Side-chain swaps in an antibody Fv against a Vibrionaceae pilin

The target was a pilin from Vibrionaceae, with this sequence: MNEWKKGLVLFSAMLSPLAMADWQVDVNFEIDRAGKHQRAQSSVSLIPGEETILFENSQQHGVLIGKAELLEVTADEVKISLLIQEQCSDGKWRTIMSPVVQAGLNAPTSIECANTQRDELASLKVEITSV

The starting Fv, with its heavy chain (HC) and light chain (LC) each numbered sequentially, was: VH: DVQLQESGPSLVKPSQTLSLTCSVTGDVDPEDSWSWIRKFPGNRLEYMGYVYDDGDPTYNPSLKSRISITRDTSKNQYYLDLNSVTTEDTATYYCANYKGTYWGQGTLVTVSA VL: DIVLTQSPATLSVTPGNSVSLSCRASQSVIDVLHWYQQKSHESPRLLIKYADERLSGIPSRFRGRGRGTRFRLSINSVETEDFGMYFCQQRMFGKNTFGGGTKLEIK

Modelled complex:
């Protein structure tokens, strides 16, 4: 059992029946809360204009969810909105990260942020490919 | 207000296991994490590892094969075991909370034949 | 491992003068960089957390700054009680390391 990993949830990608390119996102998310580590990773297909769940961790300290939506697709680049949220005990959602990434295909992007008031450090690594 | 006290032997022979206890008293946060740090002769600090509130430890990779950090929540005690010591493990050993705001006074452990 | 390199190793200063201590990280630690003071026969004392946040009770002559890989601790108008060792520490994702320290001593 990985001592630093809890609640990894994998989501099945929906296959598109259309004869057009499928977009796949590979996500590695890591969060540290005063020494407690959690990781989530996912490889899912995206449908432009639709919000897709990347991962959902429903263990111990609430629900940690990652979501993505393709906003724009051009010949060389994609624009993707990502949202990492935690559901608190009162049922309200708190945003950990909400980056909008504009990147080329097969070009990993890494985003890190710290919330010093919560002793939180988060890292999100994203790579988008066309199938 | 939190107070930490290290206890254990001051002299350990090479190849033995070094075992130390950190006793924590006062207004202890049950969700805090507790660390072990050592200071070598020559004033170098080494972070050894910590244990989280659920007993989940994280170790310095250079020590990972020899170190164990555990806790007894009912006693507010935290333990360091370091196996197969050599004279290079001679140091002052400190316990501290993860955030580094509370430290014990430190205990000198000499590893000598 | 993230290596923290502190310089200078020893800094001699006349009380009343100001100093700046350096800590360089081998890779970015954002602002997850903390400063400790350790006087002879004492335990380390946390002075500054997250690069620039002084803890309660720390004199305002201590100031931290930096982000990424380059950090400094300034002590304006050094007092005799300030002499001792100073360490930086990073805590990126629980992979905690200390710098090698700077000894601040009387000139």
């Amino acid at each position: 059992m990985n001592e630093w990993k809890k609640g990894l949830v994998l989501f099945s990608a929906m296959l598109s029946p259309l004869a057009m390119a499928d977009w796949q996102v590979d996500v590695n998310f890591e969060i540290d809360r005063a020494g407690k580590h959690q990781r989530a990773q996912s490889s899912v297909s995206l449908i432009p204009g639709e919000e897709t769940i990347l991962f959902e961790n429903s263990q111990q300290h609430g629900v940690l969810i990652g979501k993505a939506e393709l906003l724009e697709v051009t010949a060389d680049e994609v624009k993707i909105s990502l949202l990492i949220q935690e559901q608190c005990s009162d049922g309200k959602w708190r945003t950990i990260m909400s980056p909008v990434v504009q990147a080329g295909l097969n070009a990993p992007t890494s985003i890190e942020c710290a919330n010093t008031q919560r002793d939180e450090l988060a890292s999100l690594k994203v790579e988008i490919t066309s199938v | 207000d939190v107070q930490l006290q290290e206890s254990g032997p001051s002299l350990v022979k090479p190849s033995q296991t070094l075992s130390l206890t950190c006793s924590v008293t006062g207004d202890v946060d049950p969700e805090d994490s507790w660390s072990w740090i050592r200071k070598f002769p020559g004033n170098r600090l080494e972070y050894m590892g910590y244990v989280y509130d659920d007993g989940d430890p994280t170790y310095n990779p250079s020590l990972k094969s020899r170190i164990s950090i555990t806790r007894d929540t009912s006693k507010n005690q935290y333990y360091l075991d370091l196996n197969s010591v050599t004279t290079e493990d001679t140091a002052t050993y400190y316990c501290a909370n993860y955030k580094g705001t509370y430290w014990g006074q430190g205990t000198l452990v000499t590893v000598s034949a | 491992d993230i290596v923290l390199t502190q310089s200078p190793a020893t800094l001699s200063v006349t009380p009343g003068n100001s100093v700046s201590l350096s800590c360089r990280a081998s890779q970015s630690v954002i602002d997850v960089l903390h400063w400790y003071q350790q006087k002879s026969h004492e335990s380390p004392r946390l002075l500054i957390k997250y690069a620039d946040e002084r803890l309660s009770g720390i004199p305002s002559r201590f100031r931290g700054r930096g982000r990424g890989t380059r950090f400094r601790l300034s002590i304006n108008s050094v007092e005799t009680e300030d002499f001792g060792m100073y360490f930086c520490q990073q805590r990126m994702f629980g992979k905690n390391t200390f710098g090698g320290g700077t000894k601040l001593e009387i000139k």

Every structure and outcome here was a computed prediction, and none was measured at the bench.

In the first mutant, HC Y50→N, predicted recognition of the target was poorer. The CDR-H2 tyrosine had rested against target G35 and hydrogen-bonded to its backbone, and without it the complex could not be placed reliably. Asparagine can hydrogen-bond too, but it probably lacked the reach and the flat face needed to cover an exposed glycine. The starting design remained the template.

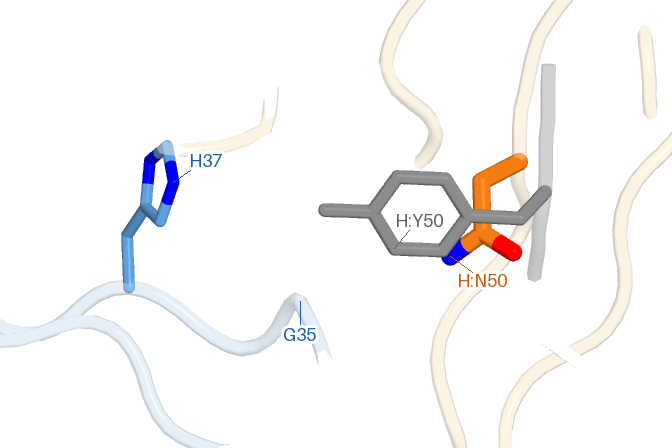
HC Y50→N near target G35 and H37, with the old side chain in gray, the new one in orange and target residues in blue. In every panel, a dashed line is a polar contact in that particular model; some don't hold up in repeat predictions, and the text doesn't count them.

Following HC Y98→M + LC G94→Y, the complex showed severely impaired binding in the prediction. HC Y98, in CDR-H3, had lain against target A34 and G35, while LC G94, in CDR-L3, had made a backbone hydrogen bond to target H37. The mutant had no dependable binding geometry. Losing one ring or crowding another into a glycine's space could each have been responsible, and neither swap was kept.

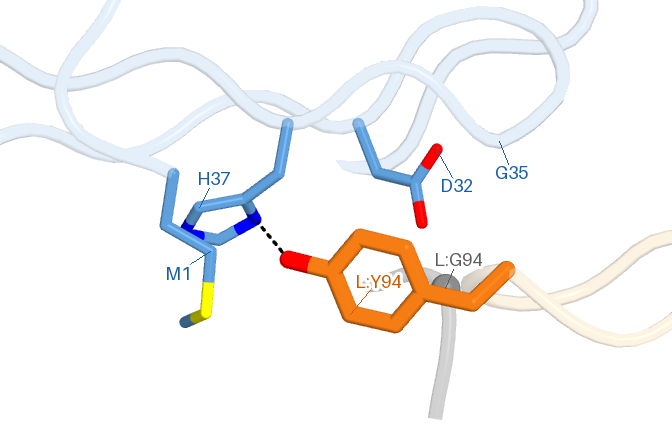
LC G94→Y with target D32, G35 and H37.

Introduced into this binder, LC E53→Q was a predicted improvement for binding. This CDR-L2 residue hydrogen-bonded to target T116 both before and after, so the contacts alone did not explain the gain. The amide may have preserved the bond while removing a negative charge near an acidic stretch that includes target D119. This mutant became the template.

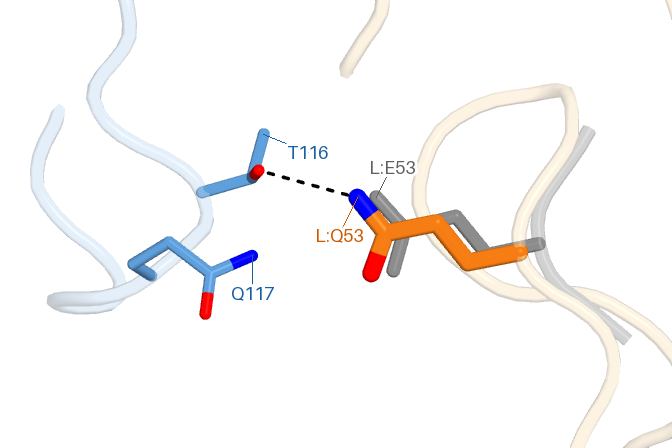
LC E53→Q beside target T116 and Q117.

Per the model, LC F93→Y probably lowered affinity for the target sharply. The CDR-L3 phenylalanine had nestled among target E30, D32, H37, L121, A122 and S123, with its backbone hydrogen-bonded to H37. One added hydroxyl left the Fv without a trustworthy placement, suggesting a snug site with no room or suitable partner for a polar ring tip. Phenylalanine stayed.

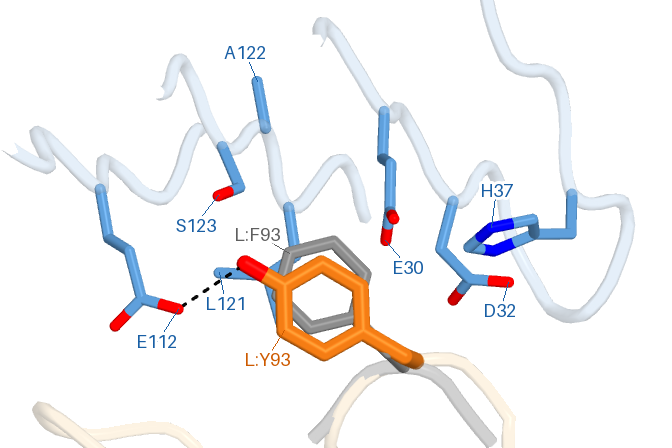
LC F93→Y among target E30, D32, H37, E112, L121, A122 and S123.

Next, HC T58→Y lowered predicted binding by a wide margin. The CDR-H2 threonine had made no consistent contact with the target, and the mutant could not be positioned with confidence. With no interaction to lose, the contacts offered no explanation. The template was unchanged.

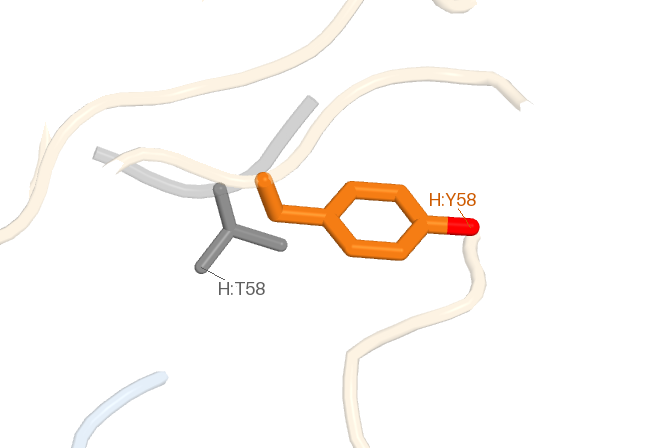
HC T58→Y, with no target residue close enough to be drawn.

It seemed from the prediction that HC S33→Y + HC Y98→A, placed in the template, was strongly unfavorable to binding. S33, in CDR-H1, had only grazed target A34 and K36, whereas Y98 had covered target A34 and G35. No convincing arrangement emerged, so a new ring at 33 apparently could not stand in for the one removed at 98, and may itself have intruded. Both swaps were dropped.

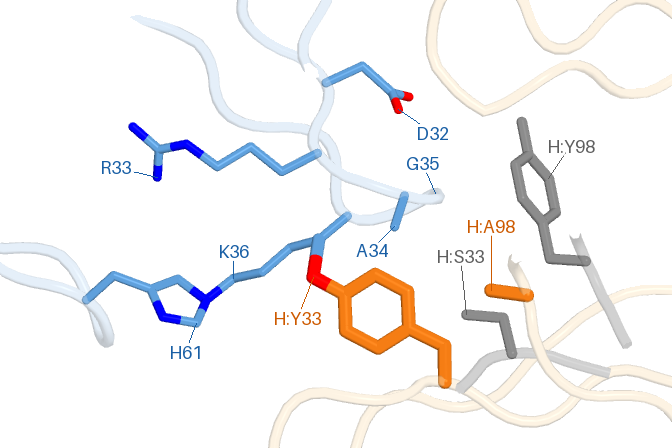
HC S33→Y + HC Y98→A around target D32, R33, A34, G35 and K36.

In the LC R91→K mutant, modelled recognition of the target was poorer. Arginine and lysine at this CDR-L3 position both merely brushed target D32, and both are positively charged, so the reason was unclear. The broader guanidinium group may have helped hold the loop in shape. Arginine was retained.

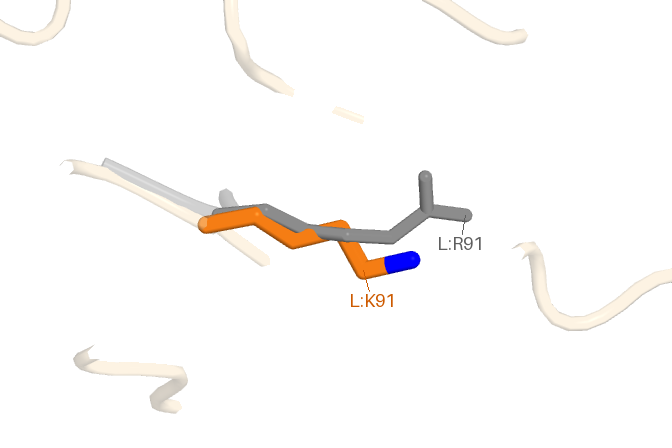
LC R91→K, with no target residue near enough to appear.

Following HC Y52→D + HC K99→R, the complex showed improved binding in the model. In CDR-H2, Y52 had leaned on target K36; the shorter aspartate hardly reached it, but neighboring HC D53 now lay against that lysine. In CDR-H3, arginine kept the salt bridge that K99 had made with target D119. A more acidic patch facing the lysine and a guanidinium facing the carboxylate were both plausible gains, though their shares could not be separated. Both swaps entered the template.

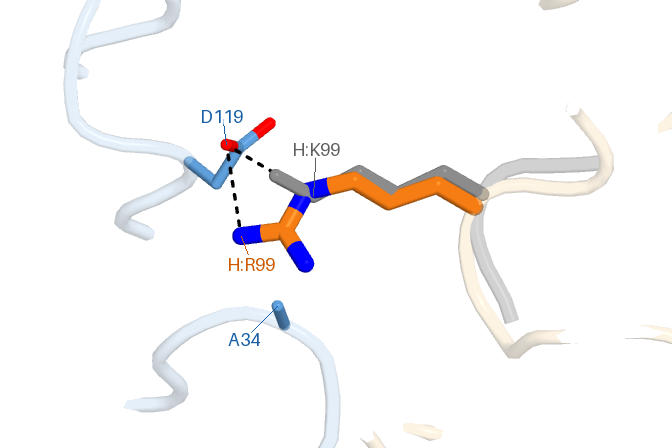
HC K99→R with target A34 and D119.

Introduced together, LC V32→R + LC G94→V were a setback for predicted binding. In CDR-L1, the arginine kept valine's contact with target L121 and added a hydrogen bond to the backbone of target E120. V94 pressed against target H37, which the glycine had only skimmed in this template. LC D31 gained a hydrogen bond to target T116, but LC Q53 lost its own, and LC I30 came away from target C113. The larger side chains seemed to have shifted the light chain at a net cost, and the template stood.

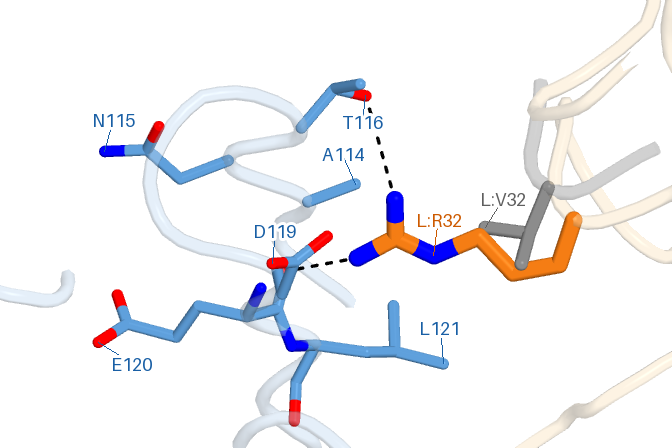
LC V32→R near target T116, D119, E120 and L121.

Per the model, LC Y50→A + LC R91→P + LC F93→L probably cut affinity steeply. LC Y50, in CDR-L2, had rested on target T116 and hydrogen-bonded to target D119, neither of which alanine could readily do. LC R91 had lightly touched target D32 and L121, and LC F93 had filled its site between target E30 and S123. With two rings gone and a proline constraining CDR-L3, no reliable complex was obtained. No one swap could be blamed, and none was kept.

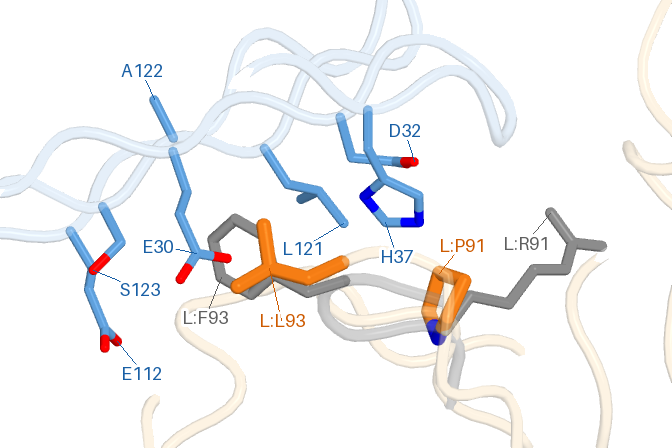
LC F93→L and LC R91→P near target E30, D32, H37, L121 and S123.

Here HC D53→L + LC V32→L + LC G94→T lowered computed binding greatly. HC L53 still lay against target K36 but could not make the aspartate's salt bridge, which passed to HC D52. LC L32 kept the contact with target L121, and LC T94 pressed on target H37. As in the earlier mutant that enlarged LC 32 and 94, LC I30 lost target C113, hinting again that bulk there displaced CDR-L1. The template did not change.

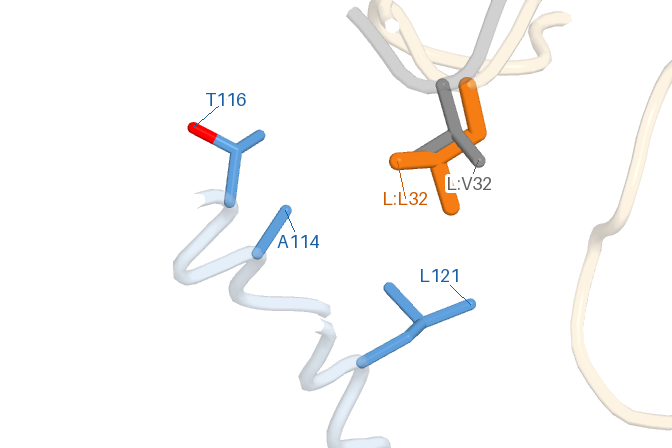
LC V32→L beside target A114, T116 and L121.

It seemed that HC T58→Y + LC I30→L + LC D31→P, placed in the template, was favorable to predicted binding. HC Y58 settled against target H37, which threonine had by now just reached. In CDR-L1, L30 kept isoleucine's contacts with target E112 and C113, and P31 sat against target A114, where aspartate had made only glancing contact. The backbones of LC F93 and G94 also gained hydrogen bonds to target D32. Proline may have stiffened the loop while removing another negative charge. Since HC T58→Y alone had fared very poorly in an earlier template, its effect apparently depended on context. All three swaps were carried forward.

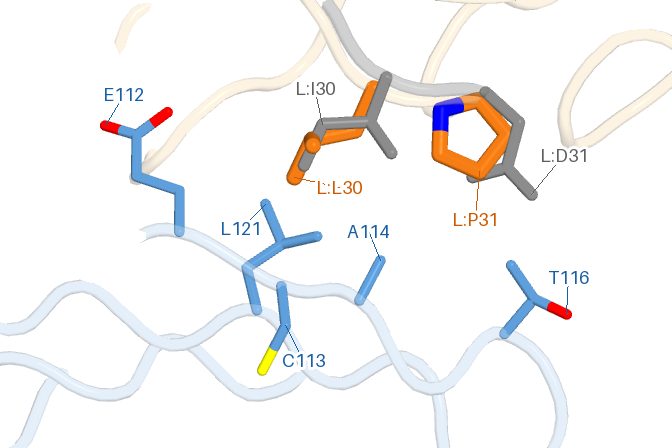
LC I30→L + LC D31→P along target E112, C113, A114, T116 and L121.

In the HC D52→Q + LC Y50→T + LC F93→G mutant, predicted recognition was far poorer. HC D52 had been only marginally in touch with target K36. LC Y50, however, had engaged target T116 and D119, and LC F93 had lain against target E30, D32 and L121 through S123. The Fv could no longer be placed with any certainty, most likely because those two rings were missing. The swaps were discarded.

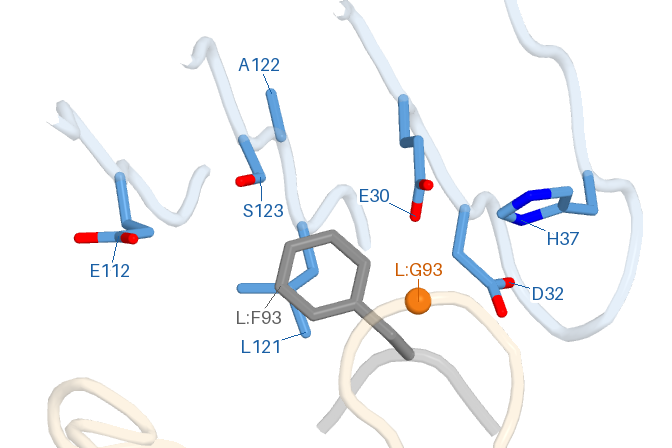
LC F93→G amid target E30, D32, H37, L121, A122 and S123.

Following HC Y58→F, the complex showed essentially unchanged binding in the prediction. Phenylalanine lay against target H37 just as tyrosine had, suggesting that the hydroxyl contributed little. The template kept its tyrosine.

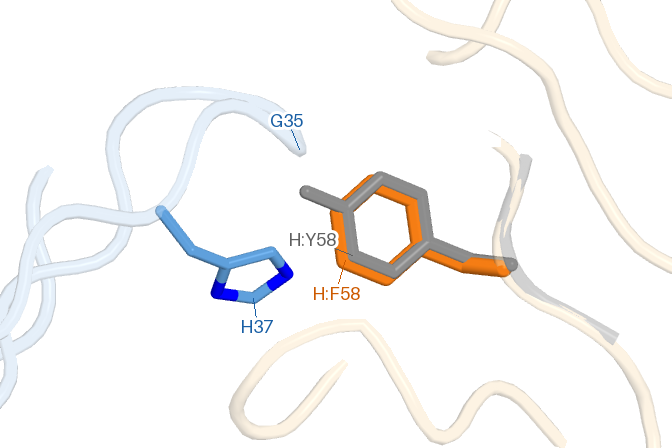
HC Y58→F near target G35 and H37.

The best design overall thus carried HC Y52→D + HC T58→Y + HC K99→R + LC I30→L + LC D31→P + LC E53→Q. It was predicted to bind far better than the start, although its modelled interface was only moderately certain.

Its sequence was: VH: DVQLQESGPSLVKPSQTLSLTCSVTGDVDPEDSWSWIRKFPGNRLEYMGYVDDDGDPYYNPSLKSRISITRDTSKNQYYLDLNSVTTEDTATYYCANYRGTYWGQGTLVTVSA VL: DIVLTQSPATLSVTPGNSVSLSCRASQSVLPVLHWYQQKSHESPRLLIKYADQRLSGIPSRFRGRGRGTRFRLSINSVETEDFGMYFCQQRMFGKNTFGGGTKLEIK

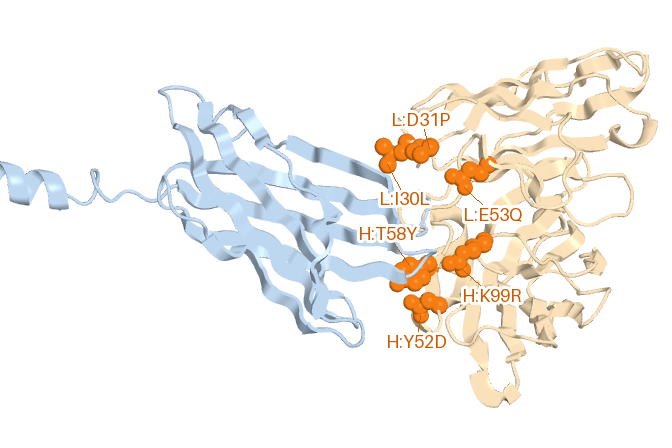
The whole final complex, with the target in pale blue, the binder in pale orange and side chains that differ from the start as orange spheres.

Around target A34 to H37, the predictions favored aromatic cover and a complementary charge: tyrosine at HC 50 and 98, aspartates at HC 52 and 53 facing K36, and, in the final context, either tyrosine or phenylalanine at HC 58. On the target strands, they favored phenylalanine at LC 93, glycine at LC 94, and leucine, proline and valine at LC 30, 31 and 32. Toward target T116 and D119, they favored tyrosine at LC 50, a neutral amide at LC 53 and arginine at HC 99.

The clearest things to avoid, each tested alone, were a hydroxyl on LC F93, asparagine at HC 50 and lysine in place of LC R91. Removing the rings at HC 98 or LC 50, enlarging LC 32 or 94, and giving up the charge at HC 53 also accompanied weaker predicted binding, but were only tried alongside other swaps.